# Reading an antibody interface residue by residue: a DNA-binding protein from Microbacteriaceae

The surface covered here is a mixed one: two helical stretches offering greasy side chains and some acidic ones, flanked by loops with exposed backbone. The target is a DNA-binding protein from Microbacteriaceae, and the sequence below may be only one domain of it. The binder is an antibody Fv, a VH paired with a VL. Both the structures and the changes in binding come from a computational model judging predicted interfaces; nothing here is measured.

Target sequence: MTADLRPRSQPLDYAVKDAAEAVGISPAKLEEIIRRGDVIVRWIDGKRILTVKELLAWLDALPVDKP

Starting design, VH then VL: VH: QVQLQESGPGLVAPSQSLSITCTVSGFSLTKKKVNWVRQPPGKGLEWLGMIDQNGGTKYNSALKSRLSISKDNSKSQVFLKMNSLHTDDTARYYCARNEYGVMGYWGQGTTVTVSS VL: DIVLTQSPASLSASVGETVTITCRASGNISKYLAWYQQKQGKSPQLLVYYSYLLEDGVPSRFSGSGSGTQYSLKINSLQPDDFGSYYCQHFFRFPLTFGGGTKLEIK

Folding the sequences together gives this model.
Amino acid sequence: MTADLRPRSQPLDYAVKDAAEAVGISPAKLEEIIRRGDVIVRWIDGKRILTVKELLAWLDALPVDKP
Amino acid sequence: QVQLQESGPGLVAPSQSLSITCTVSGFSLTKKKVNWVRQPPGKGLEWLGMIDQNGGTKYNSALKSRLSISKDNSKSQVFLKMNSLHTDDTARYYCARNEYGVMGYWGQGTTVTVSS
Amino acid sequence: DIVLTQSPASLSASVGETVTITCRASGNISKYLAWYQQKQGKSPQLLVYYSYLLEDGVPSRFSGSGSGTQYSLKINSLQPDDFGSYYCQHFFRFPLTFGGGTKLEIK
């Protein structure tokens, strides 16, 4: 809480809703992706987060052509 | 350990085709994407296109009609072909490993001169 | 296509100074921006990705910032090894594009 020194403009991680916005999909779609296990989530106590690095790694695995 | 190395013809006549091979090591083309980028003498970097893990491709909008990117996963090689060369295509051509659109590993590049 | 406009096109500075290079995007790129350094005669090297994340091994005197359409690369306490050209590049959507470059010359 008080030990979080990250600037608000430069987050290292996102809550699910903010992660969905950052990658350009609905929160409902990202929840589905999380349920499938396609992207790594982590926990700060009881709150889920997705790190920027893990989001980028997930995006990197997506196909460039429409499946 | 990760390495990319370009091999090209050096000198090519106008109206002919350019073929460049990127040989990679330290990673698999079934797991990583590769970009092609060029740089004319004294000028900036220009993205040409990329090939993804599954063979999907994307190209520079202005050059798309003249470009073809392909690969051979078993030989660890990525190929760039450019048709209908102009002298403006004179440049240093690089291949670079693409991770989420960012290029952390580059070859040393190969110079191609288009001249009559 | 998204156009990246870098400024200044060239810059002279002394060792020990702090410099800032800017990159403006023609549309929102949502922090999907990388910075590269290219020394004379060498291949480009990645410095920063996702606007502000430093590539491993890059000195902490380099920092990136920005969001939306406005991005900056800052180099604190300039060293002789820092001269060369700097390029921004977005990865928001295809095609990928580079800025025009900034040449940094050390006095």
């Amino acid at each position: 809480m008080t030990a979080d020194l990250r600037p608000r403009s430069q987050p290292l991680d996102y809550a699910v809703k903010d992660a969905a916005e950052a990658v350009g999909i609905s929160p409902a779609k990202l929840e589905e992706i999380i349920r499938r296990g396609d992207v790594i989530v982590r926990w700060i106590d009881g709150k889920r987060i997705l790190t920027v690095k893990e989001l980028l790694a997930w995006l990197d695995a997506l196909p460039v052509d429409k499946p | 350990q990760v390495q990319l190395q370009e091999s090209g013809p050096g000198l090519v006549a106008p109206s002919q085709s350019l073929s460049i091979t990127c040989t990679v090591s330290g990673f698999s083309l079934t797991k990583k994407k590769v970009n092609w980028v060029r740089q004319p003498p004294g000028k900036g970097l220009e993205w040409l296109g990329m090939i993804d893990q599954n063979g999907g491709t994307k190209y520079n909008s202005a050059l798309k009609s003249r470009l073809s990117i392909s690969k051979d996963n078993s030989k660890s090689q990525v190929f760039l072909k450019m048709n209908s060369l102009h002298t403006d295509d004179t440049a240093r051509y690089y291949c670079a490993r693409n991770e989420y659109g960012v290029m952390g590993y580059w070859g040393q590049g190969t110079t191609v001169t288009v001249s009559s | 296509d998204i156009v990246l406009t870098q400024s200044p096109a060239s810059l002279s500075a002394s060792v020990g100074e702090t410099v800032t290079i800017t990159c403006r995007a023609s549309g929102n790129i949502s922090k999907y921006l990388a910075w590269y350094q290219q020394k004379q005669g060498k291949s480009p090297q990645l410095l920063v990705y996702y606007s502000y994340l430093l590539e491993d091994g890059v000195p902490s005197r380099f920092s990136g910032s920005g969001s939306g359409t406005q991005y900056s690369l800052k180099i604190n306490s300039l060293q002789p090894d820092d001269f060369g050209s700097y390029y921004c590049q977005h990865f928001f959507r295809f095609p990928l594009t580079f800025g025009g470059g900034t040449k940094l010359e050390i006095k």

Residue numbers simply count along each chain, so they may not match the usual antibody schemes.

In the starting model, VH works mostly around the target's Asp60 and Val64. Lys33 (VH) forms a salt bridge with Asp60, Tyr100 (VH) packs against Leu56 and Asp60, and Met50, Asp52 and Lys58 (VH) sit against Val64. One awkward note is Glu99 (VH), a negative charge close to the negative Asp60. VL covers the rest: Tyr32 and Tyr49 pack on the target's Leu56, Tyr50 and Leu53 on Val52, Tyr52 on Gln10 and Pro11, and Phe94 on Val64.

Each step below tries one replacement on the running best, which at first is the starting design. Try guessing each result from the heading.

## Step 1: asparagine in place of Phe94 (VL)

So here's the deal with asparagine in place of Phe94 in VL: it is predicted to bind the target worse, and the starting design stays the running best. Phe94 is in CDR-L3, where its ring packs on the target's Val64. With asparagine there, the model no longer settles on a pose it trusts, so there are no new contacts to read. A likely reason is polarity: asparagine is a poor partner for a greasy valine.

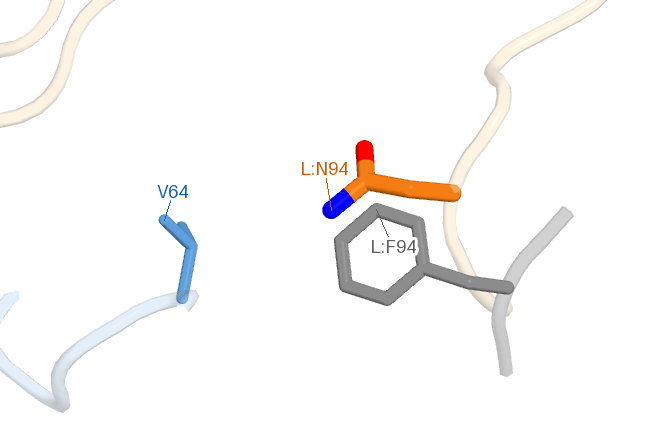
Close-up of asparagine in place of Phe94 (VL), with the old side chain in gray, the new one in orange and the target's Val64 in blue. The close-ups each come from a single predicted structure, whose polar contacts are dashed; the discussion ignores those that don't recur across predictions.

## Step 2: valine in place of Leu53 (VL)

According to the prediction, the variant with valine in place of Leu53 in VL binds the target far worse than the running best, so it isn't kept. Leu53 belongs to CDR-L2 and packs on the target's Val52. Valine is just as greasy but smaller, so it may fill that contact less well. That is only a partial answer: the drop is large for so modest a trim, and without a dependable pose for the variant, the contacts can't account for its size.

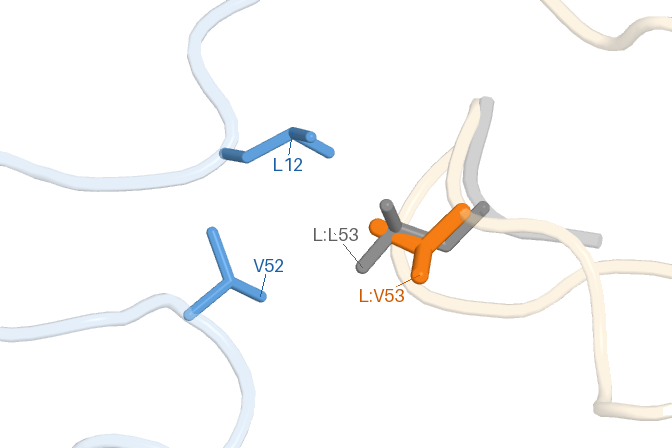
Close-up of valine in place of Leu53 (VL), with the target's Leu12 and Val52.

## Step 3: phenylalanine in place of Tyr49 (VL)

The interface with the target after phenylalanine replaces Tyr49 in VL is predicted to be less stable, and the running best is unchanged. Tyr49 is a framework residue, outside the CDR loops, yet it packs on the target's Leu56. Phenylalanine keeps the aromatic ring and loses only the hydroxyl. No hydrogen bond from that hydroxyl to the target appears in the starting model, and the variant has no reliable pose, so the contacts don't explain this result.

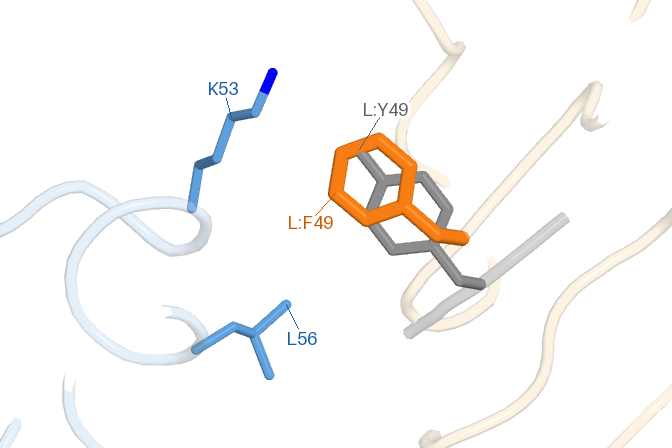
Close-up of phenylalanine in place of Tyr49 (VL), with the target's Lys53 and Leu56.

## Step 4: valine in place of Tyr49 (VL)

Computed against the running best, valine in place of Tyr49 in VL comes out strongly negative for predicted binding, and it is dropped. This is the same framework position facing the target's Leu56, but now the whole ring is gone, not just the hydroxyl. Valine is greasy enough for a leucine neighbor, so the likelier problem is lost size and aromatic surface. Again the model gives no pose firm enough to show what replaces the old packing.

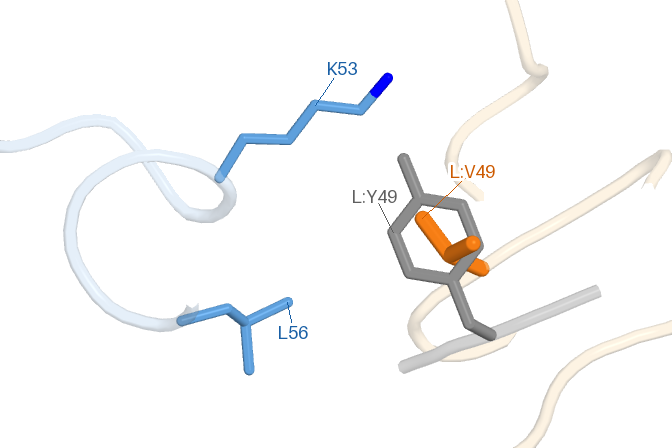
Close-up of valine in place of Tyr49 (VL), with the target's Lys53 and Leu56.

## Step 5: lysine in place of Ser30 (VL)

So here's the deal with lysine in place of Ser30 in VL: it is predicted to bind the target better, and it becomes the running best. Ser30 sits in CDR-L1 and has no steady contact with the target. Lys30 has one: its side chain hydrogen-bonds to the backbone of the target's Glu21. The plausible reading is reach, since lysine is much longer than serine. Its positive charge may also suit a spot beside a glutamate, though the model shows no salt bridge there.

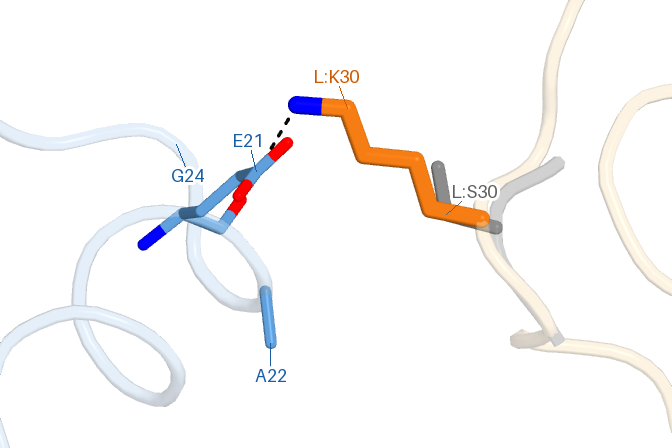
Close-up of lysine in place of Ser30 (VL), with the target's Glu21, Ala22 and Gly24.

## Step 6: asparagine in place of Phe94 (VL), now with Lys30 present

According to the prediction, the variant with asparagine in place of Phe94 in VL binds the target worse than the running best, so Phe94 stays. It is the replacement from step 1, retried with Lys30 (VL) in the background. This time there is a pose to inspect: Asn94 makes only marginal contact with the target's Val64, where Phe94 packed properly. Lys33 (VH) picks up packing on the target's Asp60, but Lys30 (VL) loses its hydrogen bond to the Glu21 backbone. The mismatch between a polar side chain and valine remains the simplest inference.

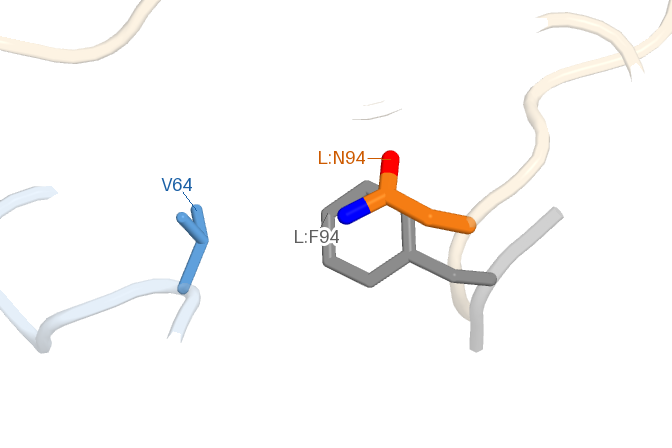
Close-up of asparagine in place of Phe94 (VL) in the Lys30 background, with the target's Val64.

## Step 7: glutamate in place of Lys31 (VH)

The interface with the target after glutamate replaces Lys31 in VH is predicted to be less stable, and the replacement is not carried forward. This CDR-H1 residue has no steady target contact before or after. Elsewhere, the hydrogen bond from Lys30 (VL) to the Glu21 backbone disappears, while Glu99 (VH) is no longer close to the target's Asp60, which ought to be a relief. Flipping positive to negative may suit a partly acidic target surface poorly, but no direct contact proves it.

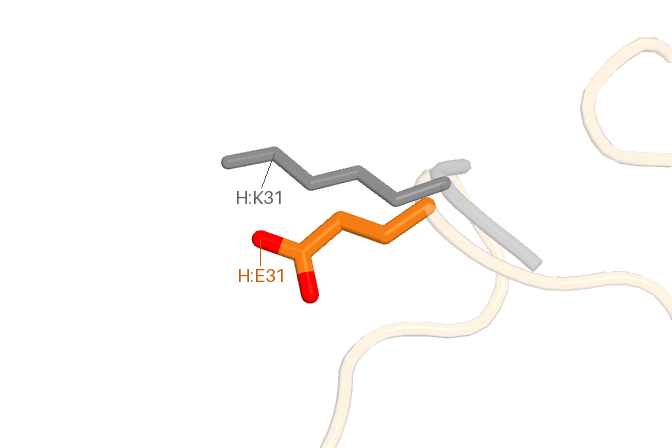
Close-up of glutamate in place of Lys31 (VH), with no target residue near enough to be drawn.

## Step 8: leucine in place of Tyr100 (VH)

Computed against the running best, leucine in place of Tyr100 in VH is strongly negative for predicted binding, so the tyrosine stays. Tyr100 is in CDR-H3, packing on the target's Leu56 and Asp60 while its own backbone hydrogen-bonds to Asp60. Leucine stays greasy but gives up the aromatic ring and the polar hydroxyl, which may leave it less suited to a patch that is part leucine, part aspartate. No trustworthy pose emerges, so the fate of the backbone bond is unknown.

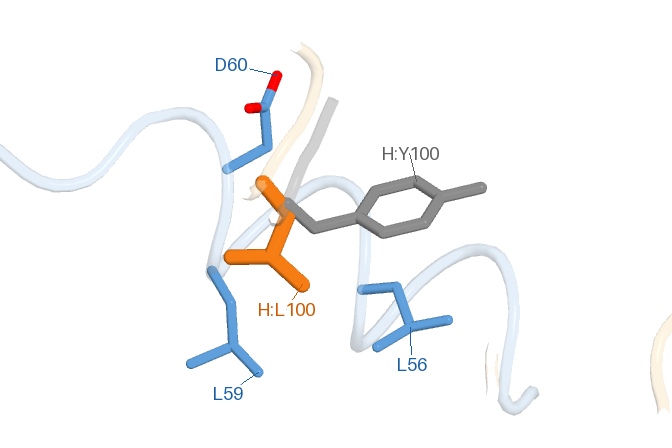
Close-up of leucine in place of Tyr100 (VH), with the target's Leu56, Leu59 and Asp60.

## Step 9: serine in place of Gly101 (VH)

So here's the deal with serine in place of Gly101 in VH: it is predicted to bind the target far better, and it joins Lys30 (VL) in the running best. Gly101, in CDR-H3, has no steady target contact. Ser101 packs on the target's Asp60, its side chain hydrogen-bonds to the backbone of Leu56 and Asp60, and its own backbone bonds to Asp60.

The surroundings shift too. Asn98 (VH) gains a hydrogen bond to Asp60, and Glu99 (VH) is no longer close to that like charge. Lys33 (VH) gives up its salt bridge with Asp60 but gains a hydrogen bond to the Leu62 backbone and packing on Val64, while Met50 (VH) loses its packing on Val64. A small polar side chain where glycine had none plausibly helps, but the gain can't be pinned on any one contact.

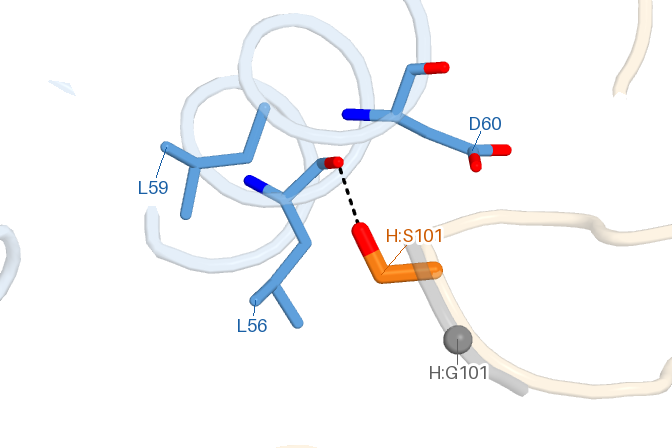
Close-up of serine in place of Gly101 (VH), with the old binder laid onto the new pose and the target's Leu56, Leu59 and Asp60.

## Step 10: alanine in place of Gly104 (VH)

According to the prediction, the variant with alanine in place of Gly104 in VH binds the target about as well as the running best, which therefore stays as it is. Gly104 is also in CDR-H3, but neither it nor Ala104 steadily touches the target. Alanine adds just one small, nonpolar group, so a flat result is unsurprising for a position that the target doesn't appear to feel.

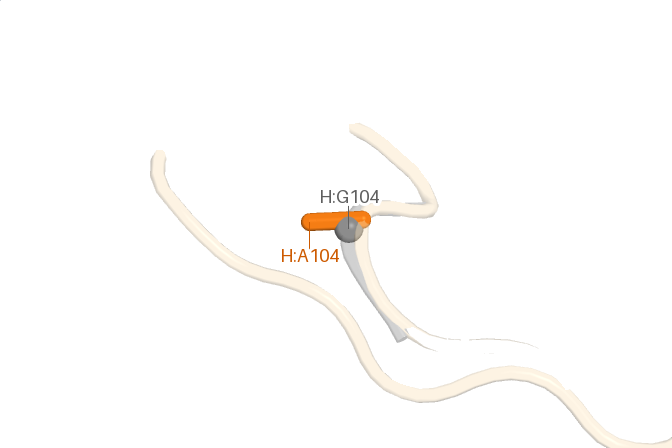
Close-up of alanine in place of Gly104 (VH), with no target residue near enough to be drawn.

## Step 11: tryptophan in place of Tyr49 (VL)

The interface with the target after tryptophan replaces Tyr49 in VL is predicted to be less stable, and the tyrosine is kept. Locally it looks like a gain: Trp49 still packs on the target's Leu56 and adds Lys53. The losses lie elsewhere. Ser101 (VH) loses its backbone hydrogen bond to Asp60, Gly64 (VL) loses one to Gln10, and Phe91 (VL) no longer packs on Leu56. Tryptophan's extra bulk may be disturbing the neighbors.

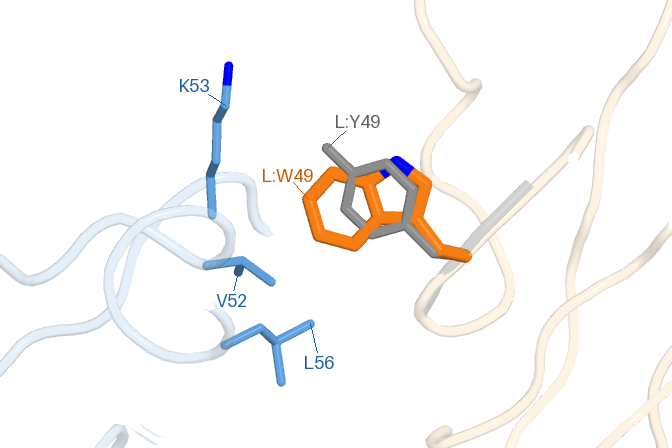
Close-up of tryptophan in place of Tyr49 (VL), with the target's Val52, Lys53 and Leu56.

## Step 12: asparagine in place of Ser101 (VH)

Computed against the running best, asparagine in place of Ser101 in VH is flat for predicted binding, and serine stays. Asn101 keeps the packing on the target's Asp60 and the hydrogen bond from its own backbone, but loses the side-chain bonds to the backbone of Leu56 and Asp60. Tyr49 (VL) gains packing on Lys53. Both residues are small and polar, which may be why the position tolerates either.

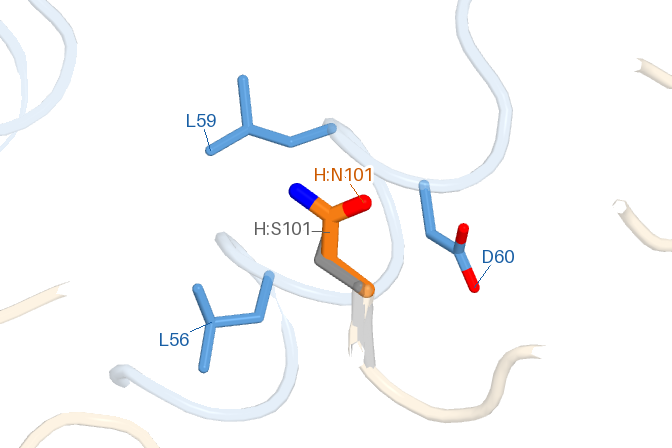
Close-up of asparagine in place of Ser101 (VH), with the target's Leu56, Leu59 and Asp60.

## Step 13: asparagine in place of Glu55 (VL)

So here's the deal with asparagine in place of Glu55 in VL: it is predicted to bind the target about the same, so the running best doesn't change. Glu55 is in CDR-L2 without a steady target contact, and Asn55 has none either. The replacement removes a negative charge, apparently too far from the target to matter much. Tyr49 (VL) does gain packing on the target's Lys53, with no visible benefit overall.

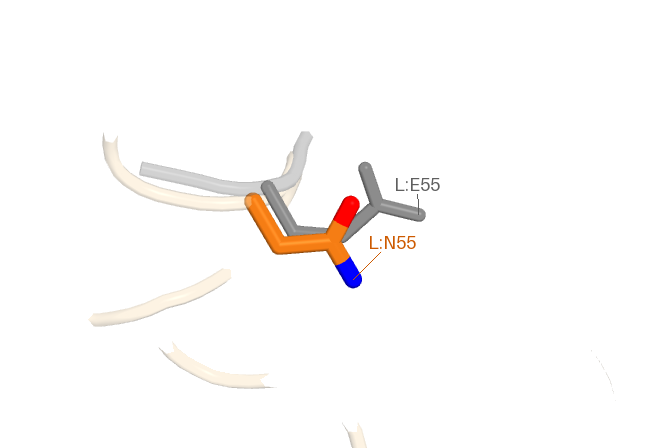
Close-up of asparagine in place of Glu55 (VL), with no target residue near enough to be drawn.

## Step 14: leucine in place of Phe94 (VL)

According to the prediction, the variant with leucine in place of Phe94 in VL binds the target about as well as the running best, and phenylalanine stays. Leu94 packs on the target's Val64 just as Phe94 does. Set beside the asparagine results at this position, this suggests that a greasy side chain is what matters against Val64, and that the aromatic ring isn't essential.

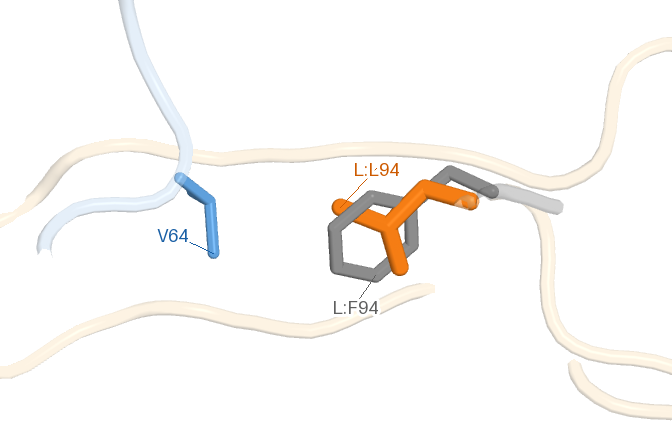
Close-up of leucine in place of Phe94 (VL), with the target's Val64.

## Step 15: tyrosine in place of Asn98 (VH)

The interface with the target after tyrosine replaces Asn98 in VH is predicted to be less stable, so asparagine stays. Asn98, in CDR-H3, both packs on the target's Asp60 and hydrogen-bonds to it; Tyr98 only packs. Met50 (VH) regains Val64 and Tyr100 (VH) regains Leu56, but Ser101 (VH) loses its backbone bond to Asp60 and its packing there, and Phe91 (VL) loses Leu56. The larger ring probably crowds a spot that suits a compact polar residue.

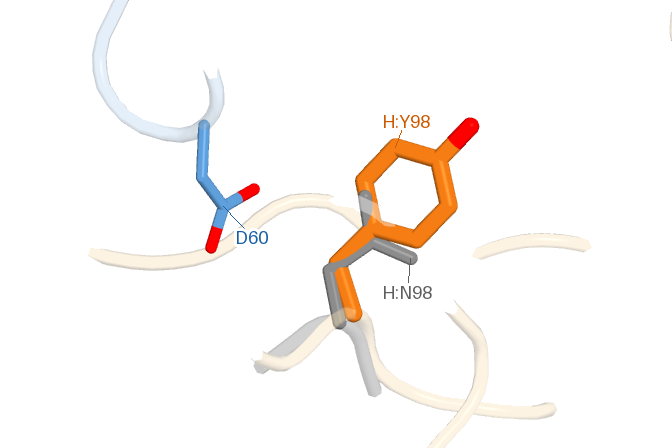
Close-up of tyrosine in place of Asn98 (VH), with the target's Asp60.

## The overall best, and what this target wants

The best design overall is the running best from step 9: the starting Fv with lysine in place of Ser30 (VL) and serine in place of Gly101 (VH). It is predicted to bind far better than the start.

Final design, VH then VL: VH: QVQLQESGPGLVAPSQSLSITCTVSGFSLTKKKVNWVRQPPGKGLEWLGMIDQNGGTKYNSALKSRLSISKDNSKSQVFLKMNSLHTDDTARYYCARNEYSVMGYWGQGTTVTVSS VL: DIVLTQSPASLSASVGETVTITCRASGNIKKYLAWYQQKQGKSPQLLVYYSYLLEDGVPSRFSGSGSGTQYSLKINSLQPDDFGSYYCQHFFRFPLTFGGGTKLEIK

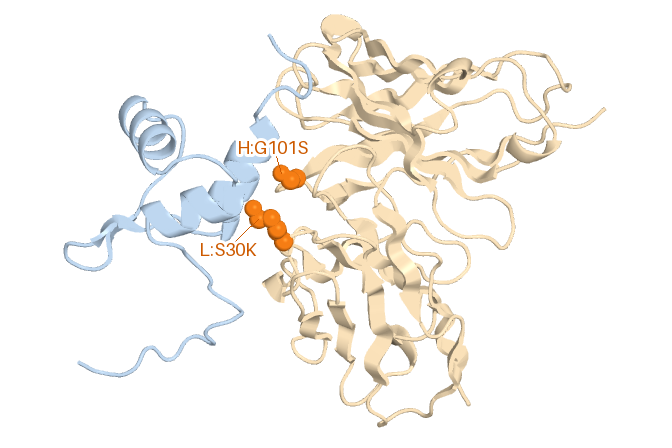
The whole final complex, with the target in pale blue, the binder in pale orange and the side chains that differ from the start as orange spheres.

Around the target's Asp60, the predictions favor small polar residues in CDR-H3: serine or asparagine at VH 101, and asparagine rather than tyrosine at VH 98. Tyr100 (VH) is best left aromatic, since leucine is predicted to cost a great deal. Lys33 (VH) reaches the backbone of Asp60 and Leu62 in the final model, but it was never varied, so its importance is a guess.

Against the greasy patch of Val52, Leu56 and Val64, the predictions favor well-sized hydrophobic or aromatic side chains from VL. Position 94 accepts phenylalanine or leucine but not asparagine. Position 53 favors leucine over the smaller valine. Position 49 favors tyrosine over everything tried: phenylalanine, valine and tryptophan all score worse, and the contacts don't fully say why.

At the edge near Glu21, a long, positively charged lysine at VL 30 is favored over serine. What to avoid, on these predictions, is a polar residue facing Val64, extra bulk at VL 49 or VH 98, and a negative charge at VH 31, the last resting on a single result without a direct contact. VH 104 and VL 55 look indifferent to the changes tried, so they are less promising places to seek gains.